A helical minibinder for phloem sap 13 kDa protein 1

A tryptophan on a loop, just ahead of a Cys-Pro-Pro-Cys motif, marked the binding site on phloem sap 13 kDa protein 1 from Cyperoideae. All structures and binding outcomes described here were computed, and none was measured.

Target sequence: MAPFPNSVKAPKKLQNPFFSQQKKKKKKKKEPKPDLNRAKMADHGNVVVVSSTQHFKEKVEEAKGANKLVVIDFTATWCPPCRFIAPVFEALSKQFPDVVFLKVDVDEQKEVAQEYEVSAMPTFAFLKDGVKIDEIVGADKTSLETKVVQYATSV

Starting binder, 85 residues: SLEEFKEELKEFEEAMKKKIKKVKKKGEKDKWDRKLLENRLASAKEDLEVWKEEMEESGLSEEEIEEFIKLYKKVYKKLIKLFKQ

Predicted complex (target, then binder):
Amino acid sequence: MAPFPNSVKAPKKLQNPFFSQQKKKKKKKKEPKPDLNRAKMADHGNVVVVSSTQHFKEKVEEAKGANKLVVIDFTATWCPPCRFIAPVFEALSKQFPDVVFLKVDVDEQKEVAQEYEVSAMPTFAFLKDGVKIDEIVGADKTSLETKVVQYATSV
Amino acid sequence: SLEEFKEELKEFEEAMKKKIKKVKKKGEKDKWDRKLLENRLASAKEDLEVWKEEMEESGLSEEEIEEFIKLYKKVYKKLIKLFKQ
Repeated sequence: MAPFPNSVKAPKKLQNPFFSQQKKKKKKKKEPKPDLNRAKMADHGNVVVVSSTQHFKEKVEEAKGANKLVVIDFTATWCPPCRFIAPVFEALSKQFPDVVFLKVDVDEQKEVAQEYEVSAMPTFAFLKDGVKIDEIVGADKTSLETKVVQYATSV
Repeated sequence: SLEEFKEELKEFEEAMKKKIKKVKKKGEKDKWDRKLLENRLASAKEDLEVWKEEMEESGLSEEEIEEFIKLYKKVYKKLIKLFKQ
């Protein structure tokens, strides 16, 4: 596996989906399905949540064969910046459907996280042809947006 | 709202307590996992700036943000104490 070239900036604009609509008294809060907000908070857009080392490898090989950019979000439940930037990652996954967005929980997928030498969270890795071409360490929304645009539209 | 951010902080505190207990139970067996946790605890100031940005974007007042910051500092103090004990 190999590292990668440089980054480009992307615009910001995404809202934190953690905000419960029920507290804002917006509208139809009375939907009695009390766990509806939890289900919405689990909405990952077009993000693939990696369930095993093999699942990760399969997704990377599929993307390689299809000549698609892969963006990996290395995250943890005990990482608040990870939660705040997750909506940006999810929104980008909808904006760039030809890019593969993977979410890797460092506690559940320790082998993958160790292979990529993750030392802090969030870390975003960018892969082309199965090779890491760039990374972002930290919850830098602008850098994430910029680099996804850069690599997704780059020929 | 401030209440939503306080609830998020409470969830973070509980997740961190669980992680701290797991790392302490493993001792020296998983240095990488321990280092990740240490890095998170050491980044309290940088993390606070991210929380502040989210609160500002959500329209919280300066008074509400300062109230949160006081609570945030107390939570981190507890977590660091738990890790060191």

The binder's first two helices met that tryptophan, Trp78. To one side the target offered Pro80, Pro81, Arg83, Phe84 and Lys141; to the other, Asp107, a helix bearing Lys110, and a loop from Val118 to Met121. Each mutant was made from the best design so far and compared with it.

F12R+W32L changed two aromatic binder residues. Phe12, in helix 1, lay against target Trp78 and Pro80, while Trp32, in helix 2, covered target Lys110, Ala113 and Gln114 and hydrogen-bonded to the Val118 backbone. Predicted affinity fell sharply. Arg12 bonded to the target's Thr77 backbone but sat near its Arg83, and Leu32 hardly reached the surface. Charge repulsion and lost packing may both have contributed.

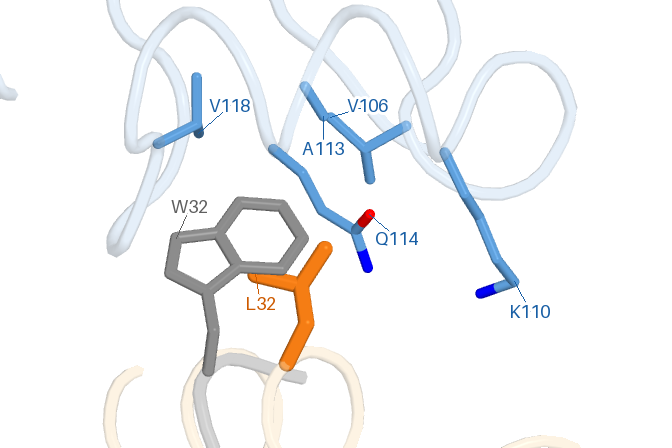
W32L, with the old side chain gray, the new one orange, and target Val106, Lys110, Ala113, Gln114 and Val118 blue. Dashes in these pictures mark polar contacts in a single prediction; the description keeps to bonds found in a majority of the models.

In D30S+D47Y, the binder gave up a loop aspartate paired with target Lys110 and a helix 2 aspartate resting on target Pro81. The mutant was inferior by the score. Ser30 made no lasting contact, while Tyr47 kept Pro81 and bonded to the target's Met121 backbone. That bond apparently did not offset the lost salt bridge or the accompanying shift of the binder.

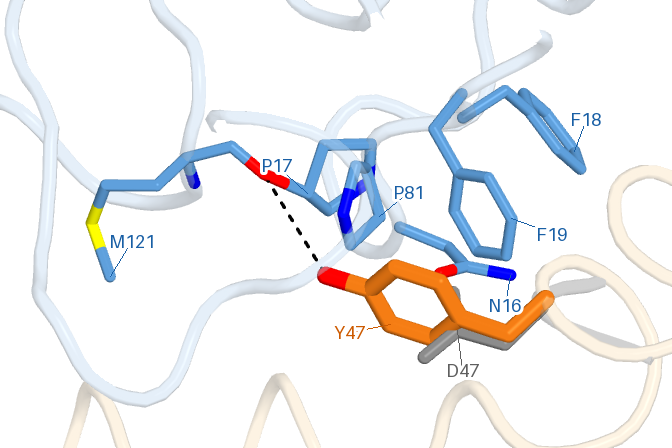
D47Y near target Pro81 and Met121, with the old binder laid onto the new pose.

F5L+L36Q altered binder Phe5, which had no steady target contact, and Leu36 of helix 2, nestled against target Val106, Ser119 and Met121. This was expected to be a much weaker binder. Gln36 traded those contacts for target Trp78 and a hydrogen bond to the Val118 backbone, suggesting that an amide was a poor substitute for leucine's nonpolar packing.

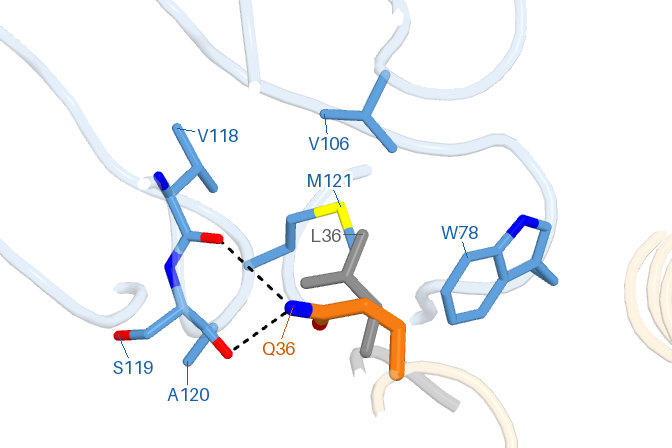
L36Q among target Trp78, Val106 and Val118 to Met121.

D30N+E57S neutralized two binder acids, Asp30 opposite target Lys110 and Glu57, in helix 2, opposite target Lys141. Predicted affinity held about level. Both salt bridges disappeared, with Asn30 only grazing the target. Such pairs at the rim probably added little, since water competes well for exposed charges.

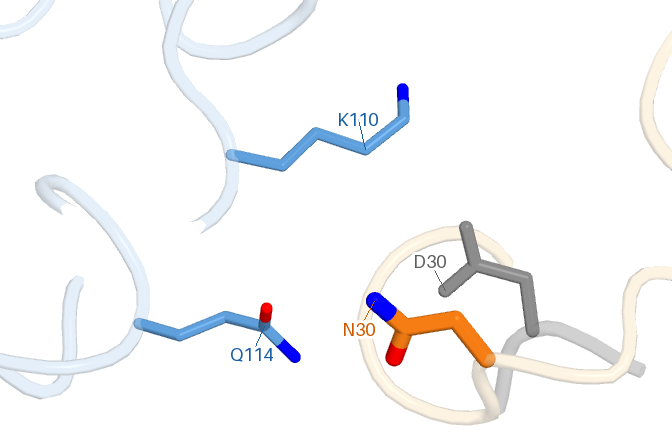
D30N beside target Lys110 and Gln114.

L36Q+W51Y again replaced the leucine facing target Val106, along with Trp51 of helix 2, which rested on target Pro80 and Phe84. Predicted affinity fell. Tyr51 retained both partners, whereas Gln36 kept target Ser119 and Met121 but again lost Val106. Suspicion therefore rested on the glutamine, though it was never tested alone.

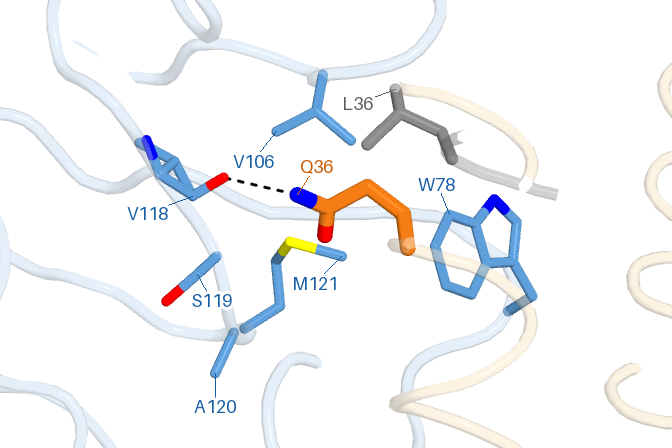
L36Q with target Trp78, Val106, Ser119 and Met121.

M16L+K19A changed two helix 1 residues lying on target Trp78, of which Lys19 also formed a salt bridge with target Asp107. The result was expected to be a weaker binder. Both replacements still touched Trp78, leaving the lost pairing with Asp107 as the likelier cause.

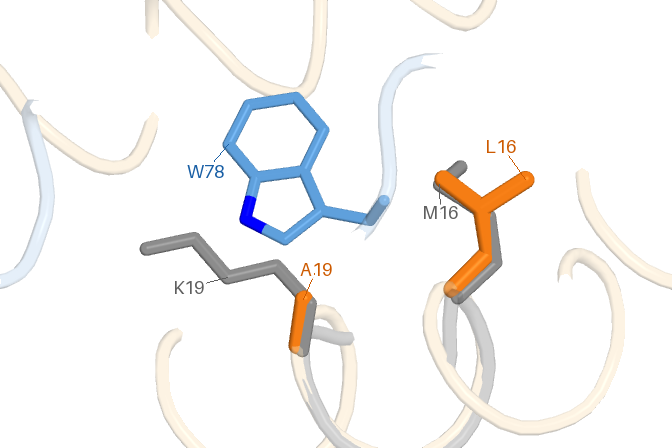
M16L+K19A around target Trp78, with the old binder superimposed on the new pose.

E4D+R40V involved binder Glu4, clear of the target, and Arg40 of helix 2, which touched target Trp78 and Cys79 and bonded to the Met121 backbone. The score was essentially unchanged. Val40 kept only Trp78, so the long arginine and its hydrogen bond seemed dispensable.

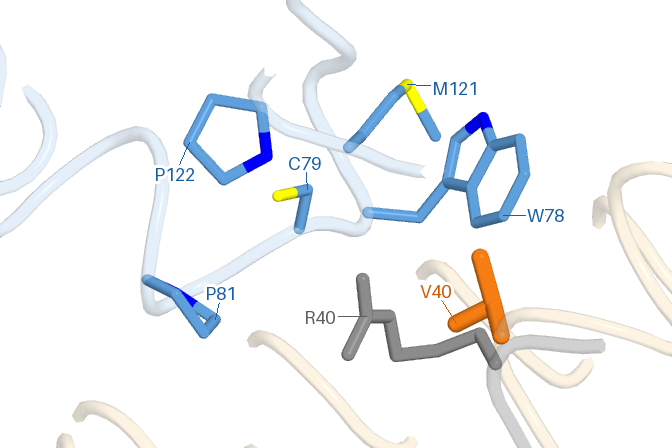
R40V near target Trp78, Cys79 and Met121.

E4G+F12E paired another change at that free glutamate with replacement of the phenylalanine on target Trp78 and Pro80. This mutant proved inferior by the score. Glu12 lost Trp78 and formed a salt bridge with target Arg83, while binder Glu11 lost its own. Either charge at position 12 had now accompanied a decline, perhaps because the surface around Pro80 was nonpolar.

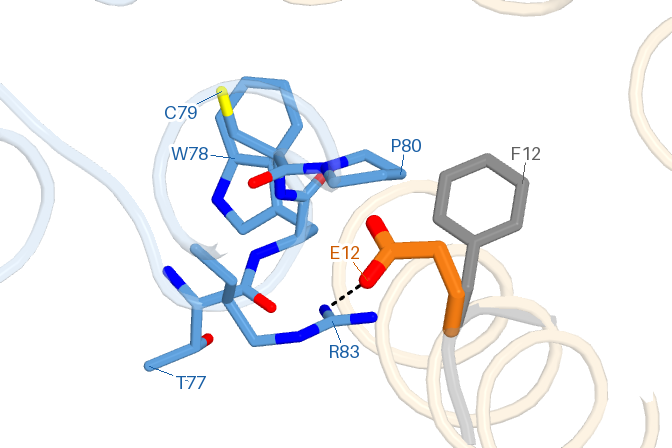
F12E near target Trp78, Pro80 and Arg83, with the old binder laid onto the new pose.

K19V+V50S removed the lysine spanning target Trp78 and Asp107 and a helix 2 valine touching target Pro81 and Phe84. A large fall in predicted affinity followed. Val19 held only Trp78, and Ser50 only Phe84. The broken salt bridge and reduced hydrophobic cover could each have mattered.

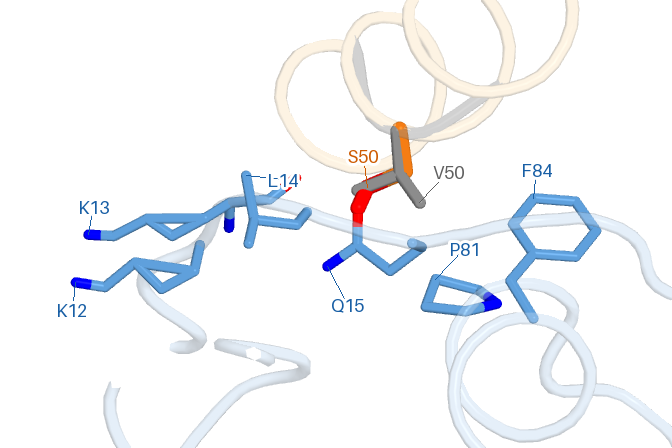
V50S near target Pro81 and Phe84, with the old binder overlaid on the new pose.

F5L+L36V changed the noncontacting Phe5 and shortened the binder's leucine against target Val106, Ser119 and Met121. It was expected to bind more weakly. Val36 touched target Trp78, Ser119 and Met121 but missed Val106, as glutamine had. Leucine's reach and shape probably mattered alongside its hydrophobicity, although a cost from F5L could not be excluded.

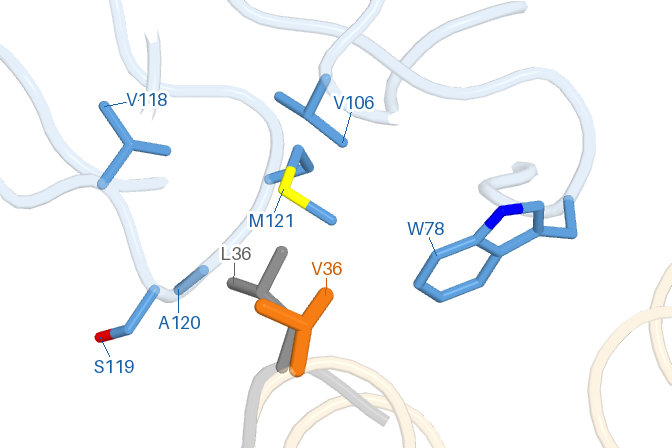
L36V among target Trp78, Val106 and Val118 to Met121.

K19F+W51Y put phenylalanine in place of the lysine paired with target Asp107, and tyrosine in place of the tryptophan on target Pro80 and Phe84. By the score, it was far inferior. Tyr51 kept both contacts, and Phe19 lay on target Trp78 but offered Asp107 no charge. All three replacements of Lys19 had lost that bridge, pointing to it as an important interaction.

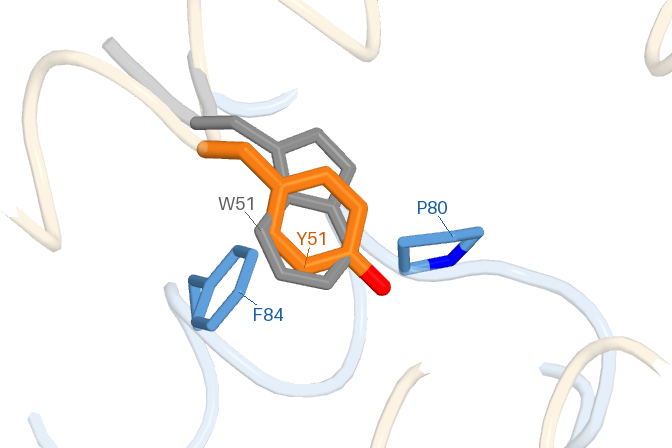
W51Y against target Pro80 and Phe84.

E4K+W51Q reversed the charge of the binder's noncontacting Glu4 and removed the indole lying on target Pro80 and Phe84. Predicted affinity scarcely moved, and the starting sequence remained the best design so far. Gln51 touched only Phe84, implying that a large ring was unnecessary here.

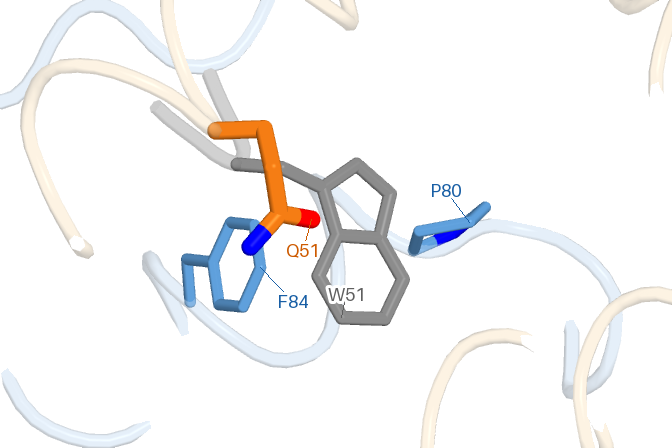
W51Q beside target Pro80 and Phe84.

F12A+R40K trimmed the phenylalanine on target Trp78 and Pro80 and exchanged the arginine contacting target Trp78, Cys79 and Met121. Predicted affinity rose, and both mutations were carried forward. Ala12 sat on Pro80, while Lys40 preserved the Trp78 contact and the bond to the Met121 backbone. Smaller side chains may have let the binder settle more comfortably, but the contacts did not explain the gain, and neither mutation was isolated.

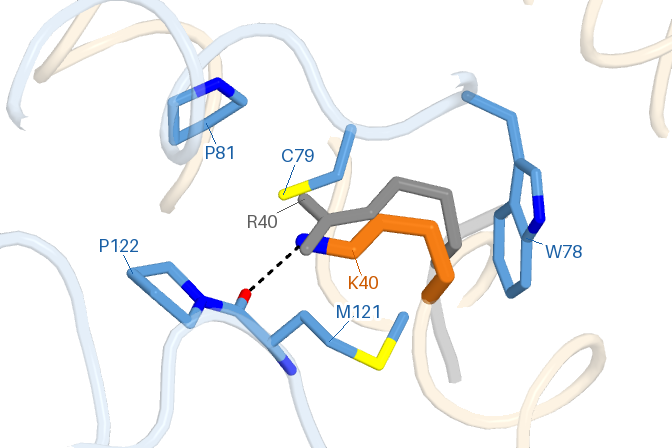
R40K near target Trp78, Cys79 and Met121.

W51A+E54F changed neighboring turns of helix 2, where Trp51 touched target Pro80 and Phe84, and Glu54 touched Phe84 and paired with target Lys141. The mutant was superior by the score and became the best design so far. Ala51 still met Phe84, and Phe54 spread across target Phe84, Ile85 and Lys141. As the binder shifted, its Phe5 reached Phe84 and its Glu11 regained a salt bridge with target Arg83. Moving the aromatic bulk along the helix plausibly covered this hydrophobic patch better, though the credit belonged to the pair.

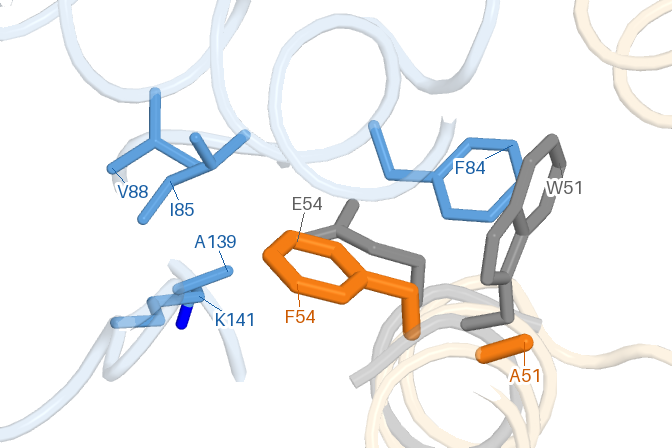
W51A+E54F near target Phe84, Ile85 and Lys141, with the old binder laid onto the new pose.

E11L+W32F replaced the helix 1 glutamate now bridging target Lys28 and Arg83, and the tryptophan on target Lys110, Ala113 and Gln114. Predicted affinity stayed similar, and neither mutation was kept. Leu11 touched Arg83 without the salt bridges, and Phe32 retained the packing without the bond to target Val118. Given leucine's poor reach earlier, aromatic surface seemed more useful at position 32 than the hydrogen bond.

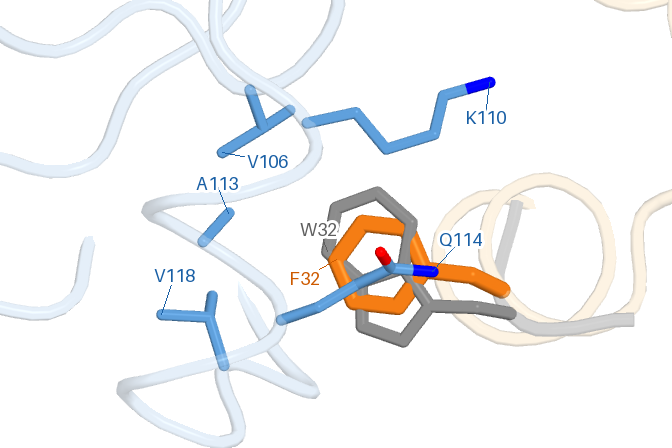
W32F against target Lys110, Ala113, Gln114 and Val118.

E7R+K35M altered binder residues in helices 1 and 2 that had no stable partner on the target. The mutant scored about even and was set aside. Met35 reached target Ser119 while Arg7 remained free, and the added contact was presumably too peripheral to count.

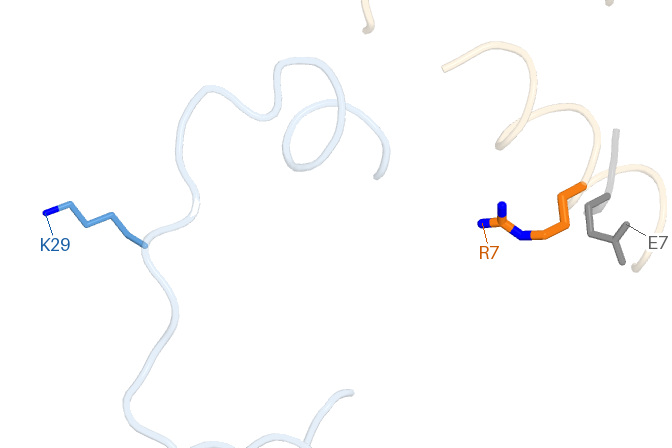
E7R with target Lys29.

E7R+M16G repeated the change at the free Glu7 and removed the binder's methionine side chain from target Trp78. No clear change in predicted affinity resulted, so the pair was not adopted. Gly16 only brushed Trp78, suggesting that other binder residues covered the ring adequately. This also supported Lys19 as the source of the loss in M16L+K19A.

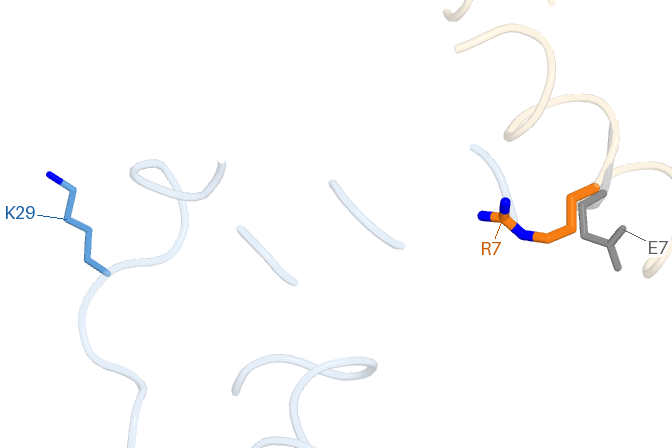
E7R shown alongside target Lys29.

E7R+L79W combined the same charge reversal with a larger residue in the binder's helix 3; neither original side chain had steadily touched the target. It was expected to bind about equally well and was not retained. The new tryptophan reached target Pro80 as binder Leu37 left target Trp78, possibly an even trade.

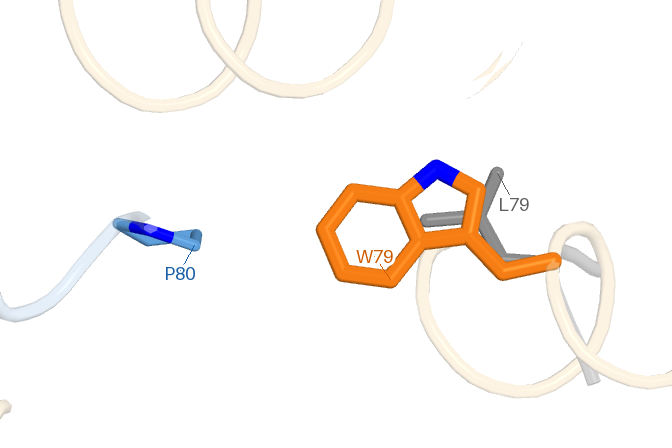
L79W beside target Pro80.

The best design overall carried F12A+R40K+W51A+E54F. It was far superior to the start by the score, and its interface was predicted with confidence.

Final sequence: SLEEFKEELKEAEEAMKKKIKKVKKKGEKDKWDRKLLENKLASAKEDLEVAKEFMEESGLSEEEIEEFIKLYKKVYKKLIKLFKQ

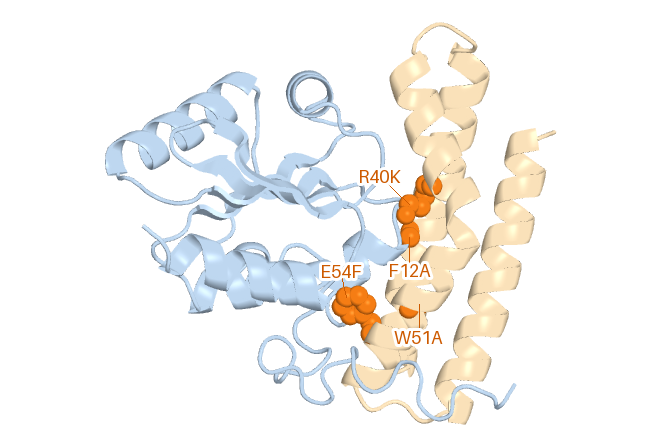
The final complex, with the target pale blue, the binder pale orange and the side chains of F12A+R40K+W51A+E54F as orange spheres.

The predictions favored a binder that surrounded target Trp78 and held the surfaces on both sides. On one side, they favored lysine at binder position 19 to pair with target Asp107, leucine at 36 to reach target Val106, and an aromatic ring at 32 against target Lys110, Ala113 and Gln114. Near the center, the preferred combination was alanine at 12 against target Pro80 with lysine at 40 bonding to the target's Met121 backbone. On the other side, it was a small residue at 51 with phenylalanine at 54 over target Phe84 and Ile85.

The changes to avoid were a charge at binder position 12, loss of the lysine at 19, and a shorter or polar residue at 36, with weaker evidence against leucine at 32, tyrosine at 47 and serine at 50. The binder's Met16 and its salt bridges from positions 11, 30 and 57 appeared replaceable. Because every mutant carried two mutations, each of these single-position preferences remained an inference.